Editing a nanobody against a bacterial oxalate-binding protein

The nanobody covered a patch of strands and loops on a bacterial oxalate-binding protein. One part of this surface mixed methionine and leucine side chains with arginines, and another was a stretch carrying lysine and glutamate. All structures and outcomes described here were computed, and none was measured in an experiment.

Target sequence: MKEGTGMVVRSSEITPERISNMRGGKGEVEMAHLLSKEAMHNKARLFARMKLPPGSSVGLHKHEGEFEIYYILLGEGVFHDNGKDVPIKAGDVCFTDSGESHSIENTGNTDLEFLAVIILL

Starting nanobody: QVQLQESGGGLVQAGGSLRLSCAGSGRTDRVDDYAWFRQAPGKEREFVSSIELKKGVTVYRDSVKGRFTIARDNAANAVYLQMNSLKPEDTAVYYCAAIDDDSFKTYWGQGTQVTVSS

Folding the sequences together gives this model.
């Protein structure tokens, strides 16, 4: 099957994974890979939809040789940005450049959902 | 598929030092980071330190900066946590973790007890 040649990837073909304590964070999160690294020509290593139930998080981690973008689709939470906690809500964009550390936590009462993209430098 | 074995825990007086080690086996070729976490009774597990294997980039929890040092030994396929100037607040079970950055899966060791007496 050809990958990434201008076709539509149907939502029924996308299977979320459950990841416990992602990056050492709290609880169990869902990650649904939207395109493979190969389909993105190895220019990005992640394009995924994330779902964090209330109280869950992706733990603190650092990026080197890459940068990461979160685009917040639903819900609210806190984004930890190099030592600073910043409230975030639907519509917000979080950016972590190479050499920076971040984490994200769902501090609300509904699911926090966002797109995550990691671009390789 | 990654198996982790911690060692080096024990009882030490406040102000003392311990060196924890974490030996990885199995499919460690896919592991990009090693980390140490700790959990005191009745508390949530918390991040302590991590090391990214390719470039040696390290991260430390603020409360341990300057006292703890994470380092790797590629020859022994091991990661160490040198803990100096230990305080009673450092008493916890210390867990080694290995992280596969492609899958974001985290593999855990069984933990080693560190007890710091005053």
């Amino acid at each position: 099957m050809k990958e990434g040649t201008g076709m539509v990837v149907r939502s029924s073909e996308i299977t979320p994974e459950r990841i416990s304590n992602m990056r050492g964070g709290k609880g169990e999160v869902e990650m649904a890979h939207l395109l493979s690294k190969e389909a993105m020509h190895n220019k990005a290593r992640l394009f995924a939809r994330m779902k964090l139930p209330p109280g869950s998080s992706v733990g603190l981690h650092k990026h080197e040789g890459e940068f990461e973008i979160y685009y917040i689709l639903l819900g609210e939470g806190v984004f930890h940005d190099n030592g600073k906690d910043v409230p975030i809500k639907a519509g917000d964009v979080c950016f972590t450049d190479s050499g920076e550390s971040h984490s994200i936590e769902n501090t609300g009462n509904t699911d926090l959902e966002f797109l995550a993209v990691i671009i390789l430098l | 598929q990654v198996q982790l074995q911690e060692s080096g825990g024990g009882l030490v007086q406040a102000g003392g030092s311990l060196r924890l080690s974490c030996a990885g086996s199995g499919r460690t070729d896919r592991v990009d980071d090693y980390a140490w976490f700790r959990q005191a009774p009745g508390k949530e597990r918390e991040f302590v330190s991590s090391i990214e294997l390719k470039k040696g980039v390290t991260v430390y929890r603020d409360s341990v900066k300057g006292r703890f040092t994470i380092a790797r030994d590629n020859a022994a396929n091991a990661v160490y946590l040198q803990m100096n100037s230990l305080k009673p607040e450092d008493t916890a079970v210390y867990y080694c973790a290995a992280i596969d950055d492609d899958s974001f899966k985290t593999y855990w060791g069984q933990g080693t007890q560190v007890t710091v007496s005053s």

Residues were numbered sequentially along each chain, not by an antibody scheme. In the starting model, binder Phe104 in CDR3 lay against target Met22, Arg23, Met31 and Leu46. Binder Asp33 in CDR1 and Asp101 in CDR3 formed salt bridges with target Arg23. In CDR2, binder Val57 touched target Lys62 and Glu64, and binder Val59 touched the same lysine. From the binder framework, Phe37 met target Gly24, Trp108 met target Asn21, and Glu44 paired with target Lys26. Each mutant was built on, and compared with, the best design so far, called the template.

Mutant 1 carried Val57Asp in CDR2 and Phe104Tyr in CDR3. Following these edits, the complex was predicted to be less stable. No reliable pose emerged, so the new contacts could not be read. An aspartate beside target Glu64 might have been repelled, but its effect could not be separated from that of the tyrosine. The starting design remained the template.

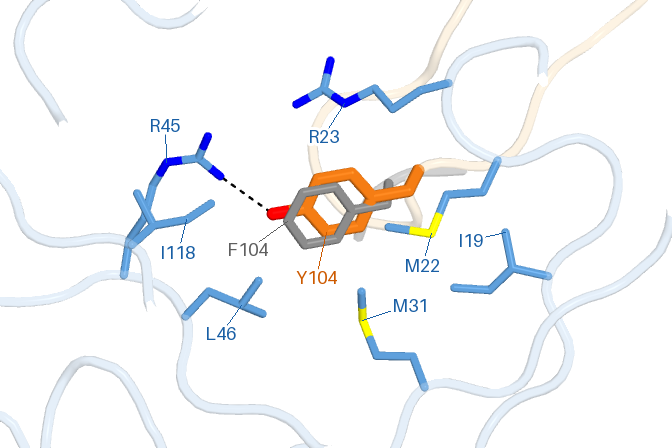
Phe104Tyr near target Met22, Arg23, Met31, Arg45 and Leu46, with the old side chain in gray, the new one in orange and target residues in blue. The close-ups each come from a single predicted structure, whose polar contacts are dashed; the text counts only contacts that most of the models share.

Mutant 2 combined Asp101Glu and Thr106Phe, both in CDR3. The short version: likely worse binding. Binder Asp101 had paired with target Arg23 and made a backbone hydrogen bond to target Arg45, while binder Thr106 had only grazed target Asn21, Arg23 and Gly24. Both replacements were larger and may have crowded the site, but the pose was too uncertain to tell. Neither was kept.

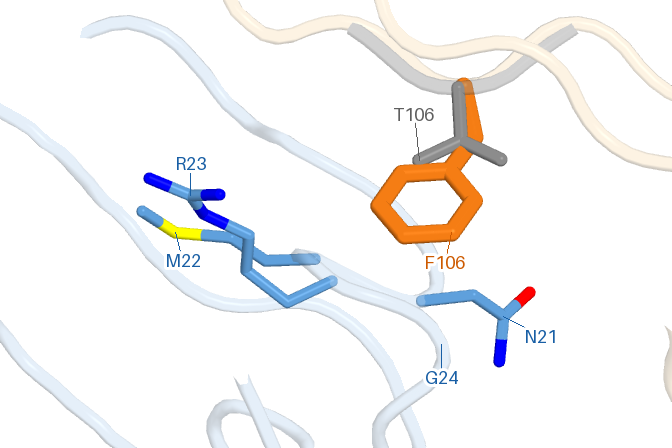
Thr106Phe, laid onto the template's pose, beside target Asn21, Met22, Arg23 and Gly24.

In mutant 3, Asp101Gln with Phe104Tyr was predicted to be neutral for binding. Binder Gln101 gave up the salt bridge to target Arg23 and only brushed target Arg45. Binder Tyr104 kept the ring's packing and added a hydrogen bond to that Arg45, and binder Lys55 settled against target Glu64. Gains and losses may have cancelled, and the template did not change.

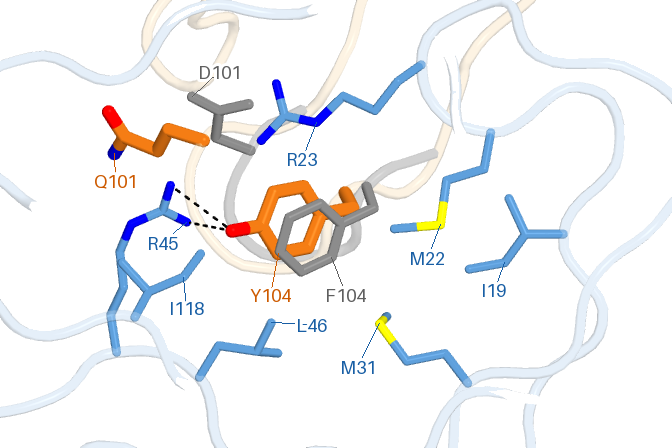
Phe104Tyr and Asp101Gln among target Met22, Arg23, Met31, Arg45 and Leu46.

Mutant 4 introduced Val57Ser and Asp101Asn, after which the modelled complex was more stable. Binder Ser57 still lay against target Lys62 and Glu64, and now hydrogen bonded to the glutamate, which a valine side chain cannot do. Binder Asn101 held no steady contact. Nearby, however, binder Phe104 gained a backbone-to-backbone hydrogen bond with target Arg23, and binder Thr106 packed against target Asn21 and bonded to the backbone of target Gly24. A small hydroxyl plausibly suited the charged patch, and CDR3 may have seated better, though neither edit could be credited alone. Both entered the template.

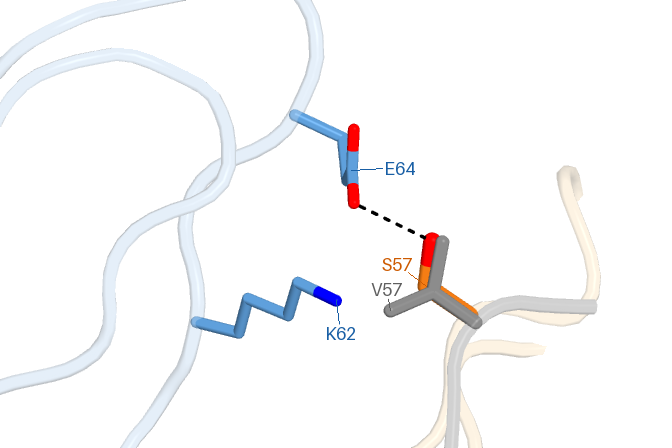
Val57Ser beside target Lys62 and Glu64.

Mutant 5 changed neighbours in CDR3, with Ser103Leu and Phe104Gly. In brief, weaker binding was expected. Binder Leu103 reached target Glu17 and Ile19, whereas the serine had hardly touched the surface. Binder Gly104 retained the backbone bond to target Arg23 but, with no side chain, lost the packing against target Met22, Arg23 and Met31. The leucine apparently could not make up for the missing ring, and the pair was dropped.

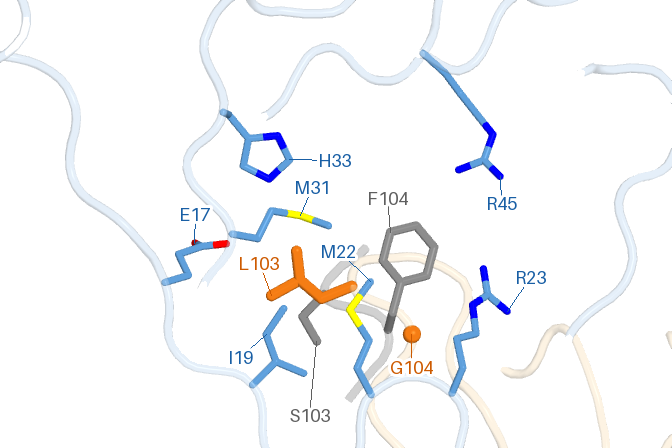
Phe104Gly and Ser103Leu with target Glu17, Ile19, Met22, Arg23 and Met31.

In mutant 6, Lys55Arg in CDR2 with Phe104Trp was computed to be unfavorable for binding. Binder Lys55 had been in only faint contact with target Glu64 and Gly65, and arginine preserved its charge. Tryptophan may have been too bulky for the place the phenyl ring occupied, but the nanobody could not be placed with confidence, so this stayed a guess. The template stood.

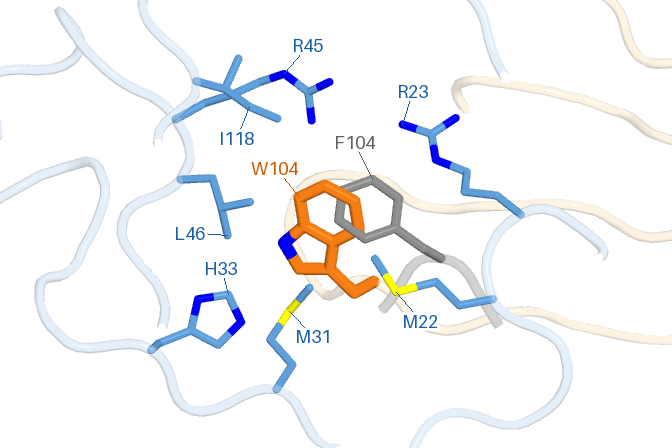
Phe104Trp near target Met22, Arg23, Met31, His33, Arg45 and Leu46.

Mutant 7 carried Ser57Asn and Ser103Ala. With these edits, the complex was predicted to be far less stable. There was no dependable pose to explain the drop. Binder Ser103 had only skimmed target Ile19 and Met31, while binder Ser57 had hydrogen bonded to target Glu64, which made the longer asparagine the likelier, though unproven, cause. Both serines were retained.

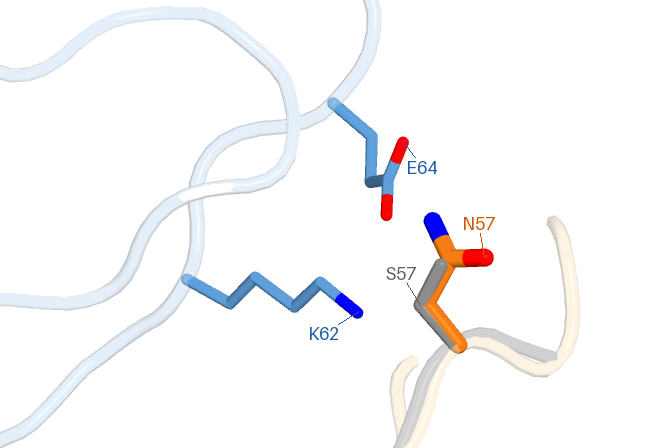
Ser57Asn, laid onto the template's pose, beside target Lys62 and Glu64.

The short version for mutant 8, Lys55Ser with Phe104Val: likely much worse binding. Its contacts were too uncertain to interpret. Valine is hydrophobic but short and branched, and it probably could not span target Met22, Arg23 and Met31 as the flat ring had. The serine's share of the loss was unknown, and neither edit went forward.

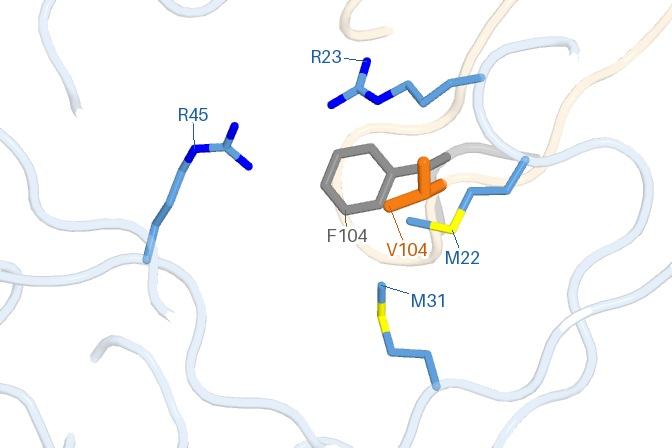
Phe104Val with target Met22, Arg23, Met31 and Arg45.

In mutant 9, Lys55Tyr alone was predicted to be strongly favorable for binding. Where the binder's lysine had scarcely reached target Glu64 and Gly65, the tyrosine packed against both. Glycine leaves the backbone of a loop exposed, and a flat ring probably covered it better than a flexible charged chain, even with a glutamate close by. This mutant became the template.

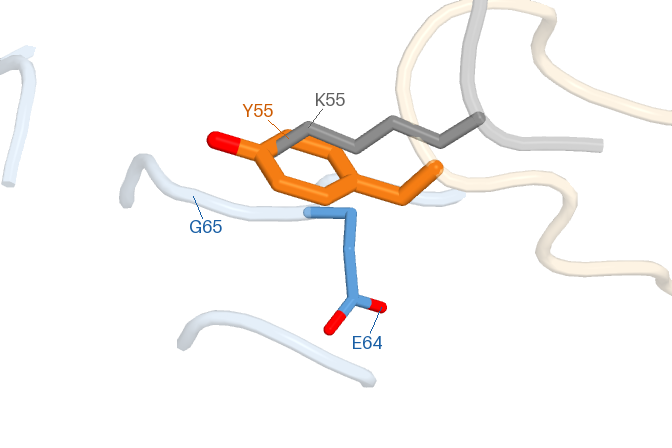
Lys55Tyr beside target Glu64 and Gly65.

Mutant 10 paired Asp102Glu with Phe104Tyr in CDR3, and the computed complex was less stable. Binder residue 102 stayed at the margin, just touching target Met31. In this template binder Phe104 lay against target Met22, Arg23, Arg45 and Leu46. The tyrosine exchanged target Leu46 for Met31 and hydrogen bonded to target Arg45, while binder Asn101 lost a backbone bond it had by then formed with that arginine. The hydroxyl may have disturbed the local arrangement, though it was not tested alone here. Both edits were set aside.

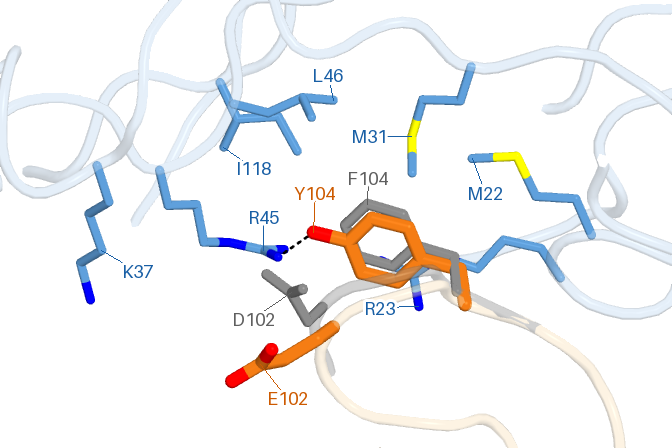
Phe104Tyr and Asp102Glu with target Met22, Arg23, Met31, Lys37, Arg45 and Leu46.

Mutant 11 made Tyr55Phe and Val59Leu in CDR2. In short, better binding was predicted. Binder Phe55 covered target Glu64 and Gly65 as the tyrosine had, suggesting that the ring mattered more than the hydroxyl. Binder Val59 had touched target Leu60 and Lys62, and the longer leucine also reached target His61 and Ser101. In addition, binder Glu52 came against target Glu64, and binder Ser57 gained a hydrogen bond to target Lys62. CDR2 seemed to fit more closely as a whole, and both edits joined the template, their separate contributions unknown.

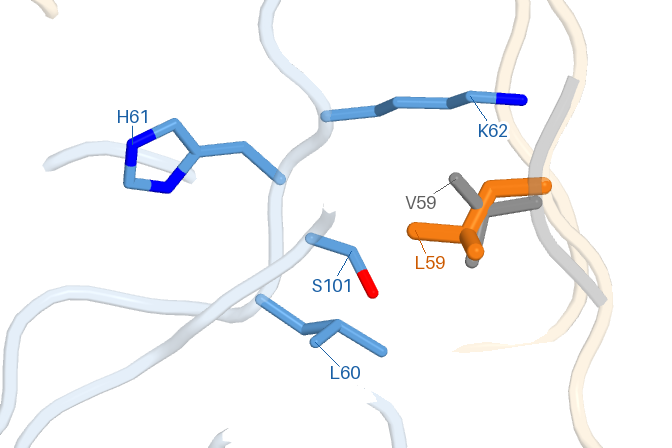
Val59Leu with target Leu60, His61, Lys62 and Ser101.

In mutant 12, Phe104Tyr by itself was strongly unfavorable for predicted binding. The tyrosine hydrogen bonded to target Arg45 and touched target Met31, but it no longer packed against either target arginine and lost the backbone bond to Arg23. Binder Asp32 lost the salt bridges it made in the template to target Arg23 and Arg45, and binder Glu52 left target Glu64. One added hydroxyl appeared to shift the interface well beyond its own site. Phenylalanine stayed.

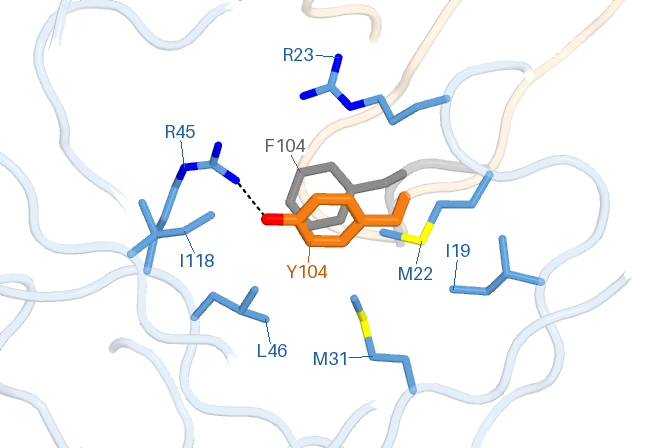
Phe104Tyr among target Ile19, Met22, Arg23, Met31, Arg45 and Leu46.

Following Asp102Asn in mutant 13, the modelled complex was about equally stable. Either side chain only grazed target Met31 and His33, so the charge seemed to matter little there. Binder Trp108 picked up a hydrogen bond to target Asn21 with no evident benefit, and the template was left as it was.

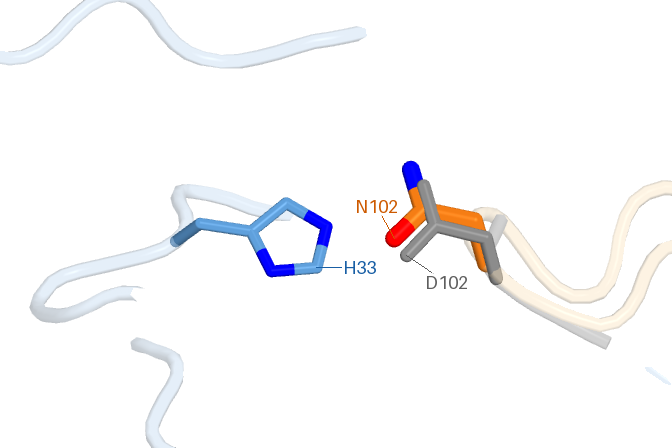
Asp102Asn near target His33.

The short version for mutant 14, Asp32Val in CDR1: likely no change in binding. The valine gave up the salt bridges to target Arg23 and Arg45, keeping only a light touch on the former. Meanwhile binder Asp102 paired with target Lys37, and binder Trp108 bonded to target Asn21. These gains may have compensated, or the original bridges may have been worth little, as is common for charge pairs exposed to water. The edit was not adopted.

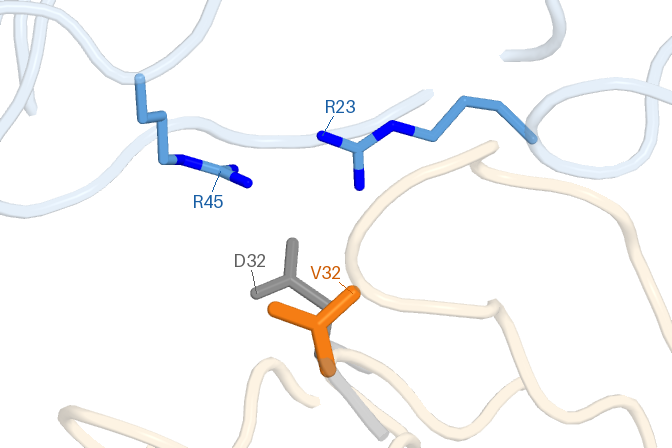
Asp32Val near target Arg23 and Arg45.

In mutant 15, Ser103Thr with Phe104Tyr was computed to be very unfavorable for binding. Binder Thr103 remained peripheral, near target Ile19. Binder Tyr104 kept the phenylalanine's contacts, including the backbone bond, and added packing against target Met31 and a hydrogen bond to target Arg45, so its own contacts did not explain the result. Further off, binder Asp32 parted from target Arg23 and binder Glu52 from target Glu64, hinting at a wider shift. The template was kept.

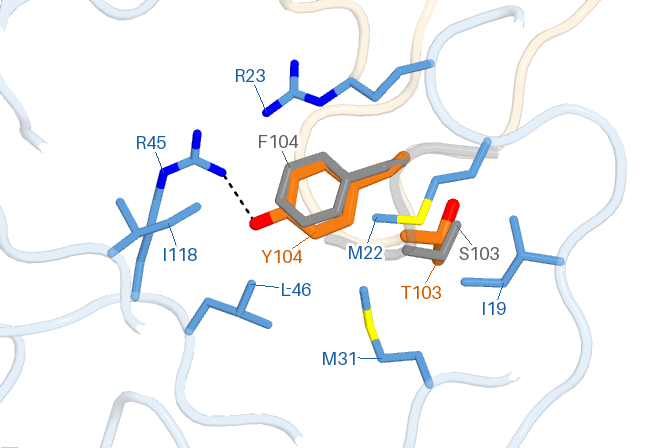
Phe104Tyr and Ser103Thr with target Ile19, Met22, Arg23, Met31, Arg45 and Leu46.

After Phe104Lys in mutant 16, the predicted complex was far less stable. The lysine preserved the backbone bond to target Arg23 but packed only against target Met22, and it brought a positive charge close to target Arg23 and Arg45. Binder Asp32 again lost target Arg23, and binder Glu52 lost target Glu64. Repulsion probably compounded the loss of the ring, and the edit was discarded.

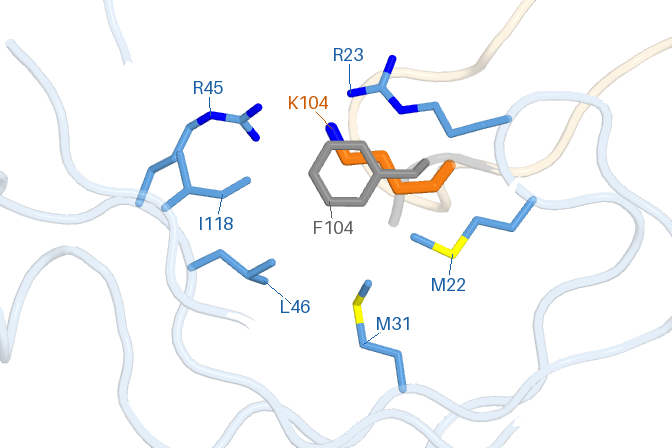
Phe104Lys among target Met22, Arg23, Met31, Arg45 and Leu46.

Mutant 17 combined Phe55Tyr and Phe104Tyr. Put briefly, much weaker binding was expected. Binder Tyr55 still covered target Glu64 and Gly65. Binder Tyr104 lost its hold on target Arg23, lying against target Met22, Met31, His33 and Leu46 and hydrogen bonding to target Arg45. The salt bridges of binder Asp32 and the packing of binder Glu52 disappeared too. The resemblance to mutant 12 pointed to position 104 as the main cause, and neither edit was kept.

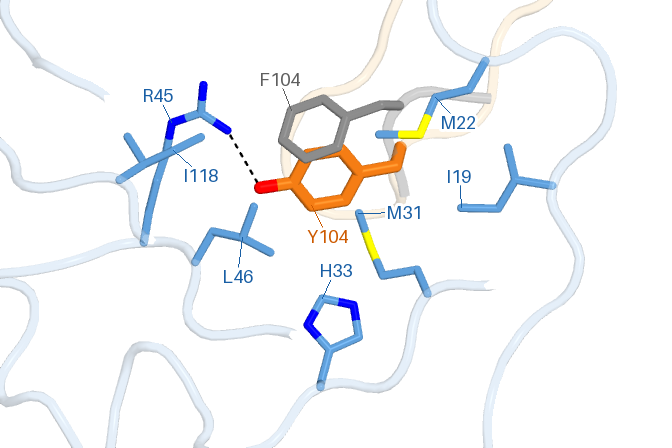
Phe104Tyr with target Met22, Met31, His33, Arg45 and Leu46.

In mutant 18, Phe104Ile with Thr106Leu was predicted to be highly unfavorable for binding. No trustworthy pose was obtained. Binder Thr106 had hydrogen bonded to the backbone of target Asn21 and Gly24, which a leucine side chain cannot do, and isoleucine removed the flat ring at binder position 104. Either change could have been costly, and both were dropped.

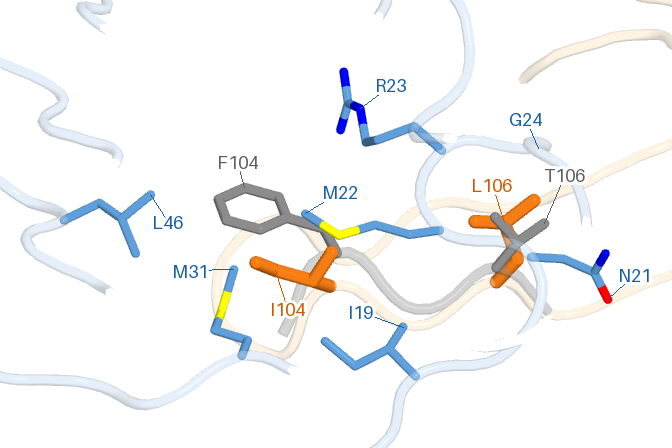
Phe104Ile and Thr106Leu near target Asn21, Met22, Arg23, Gly24, Met31 and Leu46.

The best design overall was mutant 11, which differed from the start by Lys55Phe, Val57Ser, Val59Leu and Asp101Asn. It was predicted to bind far better than the starting nanobody, and its interface was modelled with confidence.

Final nanobody: QVQLQESGGGLVQAGGSLRLSCAGSGRTDRVDDYAWFRQAPGKEREFVSSIELKFGSTLYRDSVKGRFTIARDNAANAVYLQMNSLKPEDTAVYYCAAIDNDSFKTYWGQGTQVTVSS

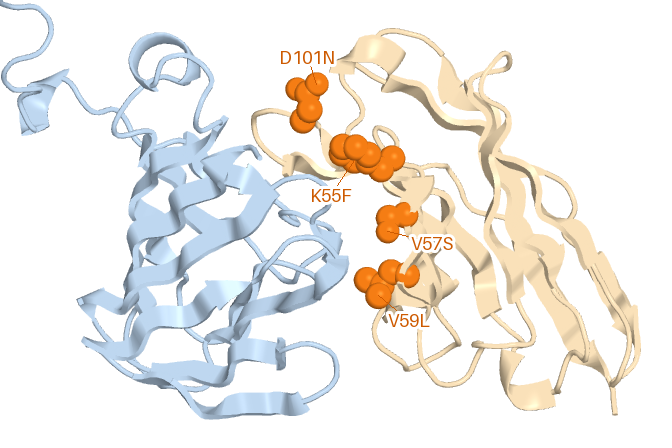
The whole final complex, with the target in pale blue, the binder in pale orange and the side chains that differ from the start as orange spheres.

Taken together, the predictions favored a binder that held two parts of this target. Along target Leu60 to Gly65, they favored a CDR2 with an aromatic ring at 55, the clearest gain from a single edit. Beside it they favored a small hydrogen-bonding serine at 57, facing target Lys62 and Glu64, and a leucine at 59, although each of these arrived with a partner edit.

At target Met22, Arg23, Arg45 and Leu46, the predictions favored phenylalanine at binder position 104, with its backbone bonded to the target's Arg23. In the best model, binder Thr106 bonded to the adjoining target backbone, binder Asn101 made a backbone bond to target Arg45, and binder Asp33 paired with target Arg23, while the binder's framework Phe37, Phe47 and Trp108 added packing. The charge at binder 32 or 102 could be removed singly with little predicted effect. The main thing to avoid was replacing binder Phe104: tyrosine and lysine were each very costly alone, and glycine, valine, isoleucine and tryptophan all appeared in poorer mutants. On the weaker evidence of paired edits, the predictions also disfavored aspartate or asparagine at binder 57 and bulky hydrophobic side chains at binder 106.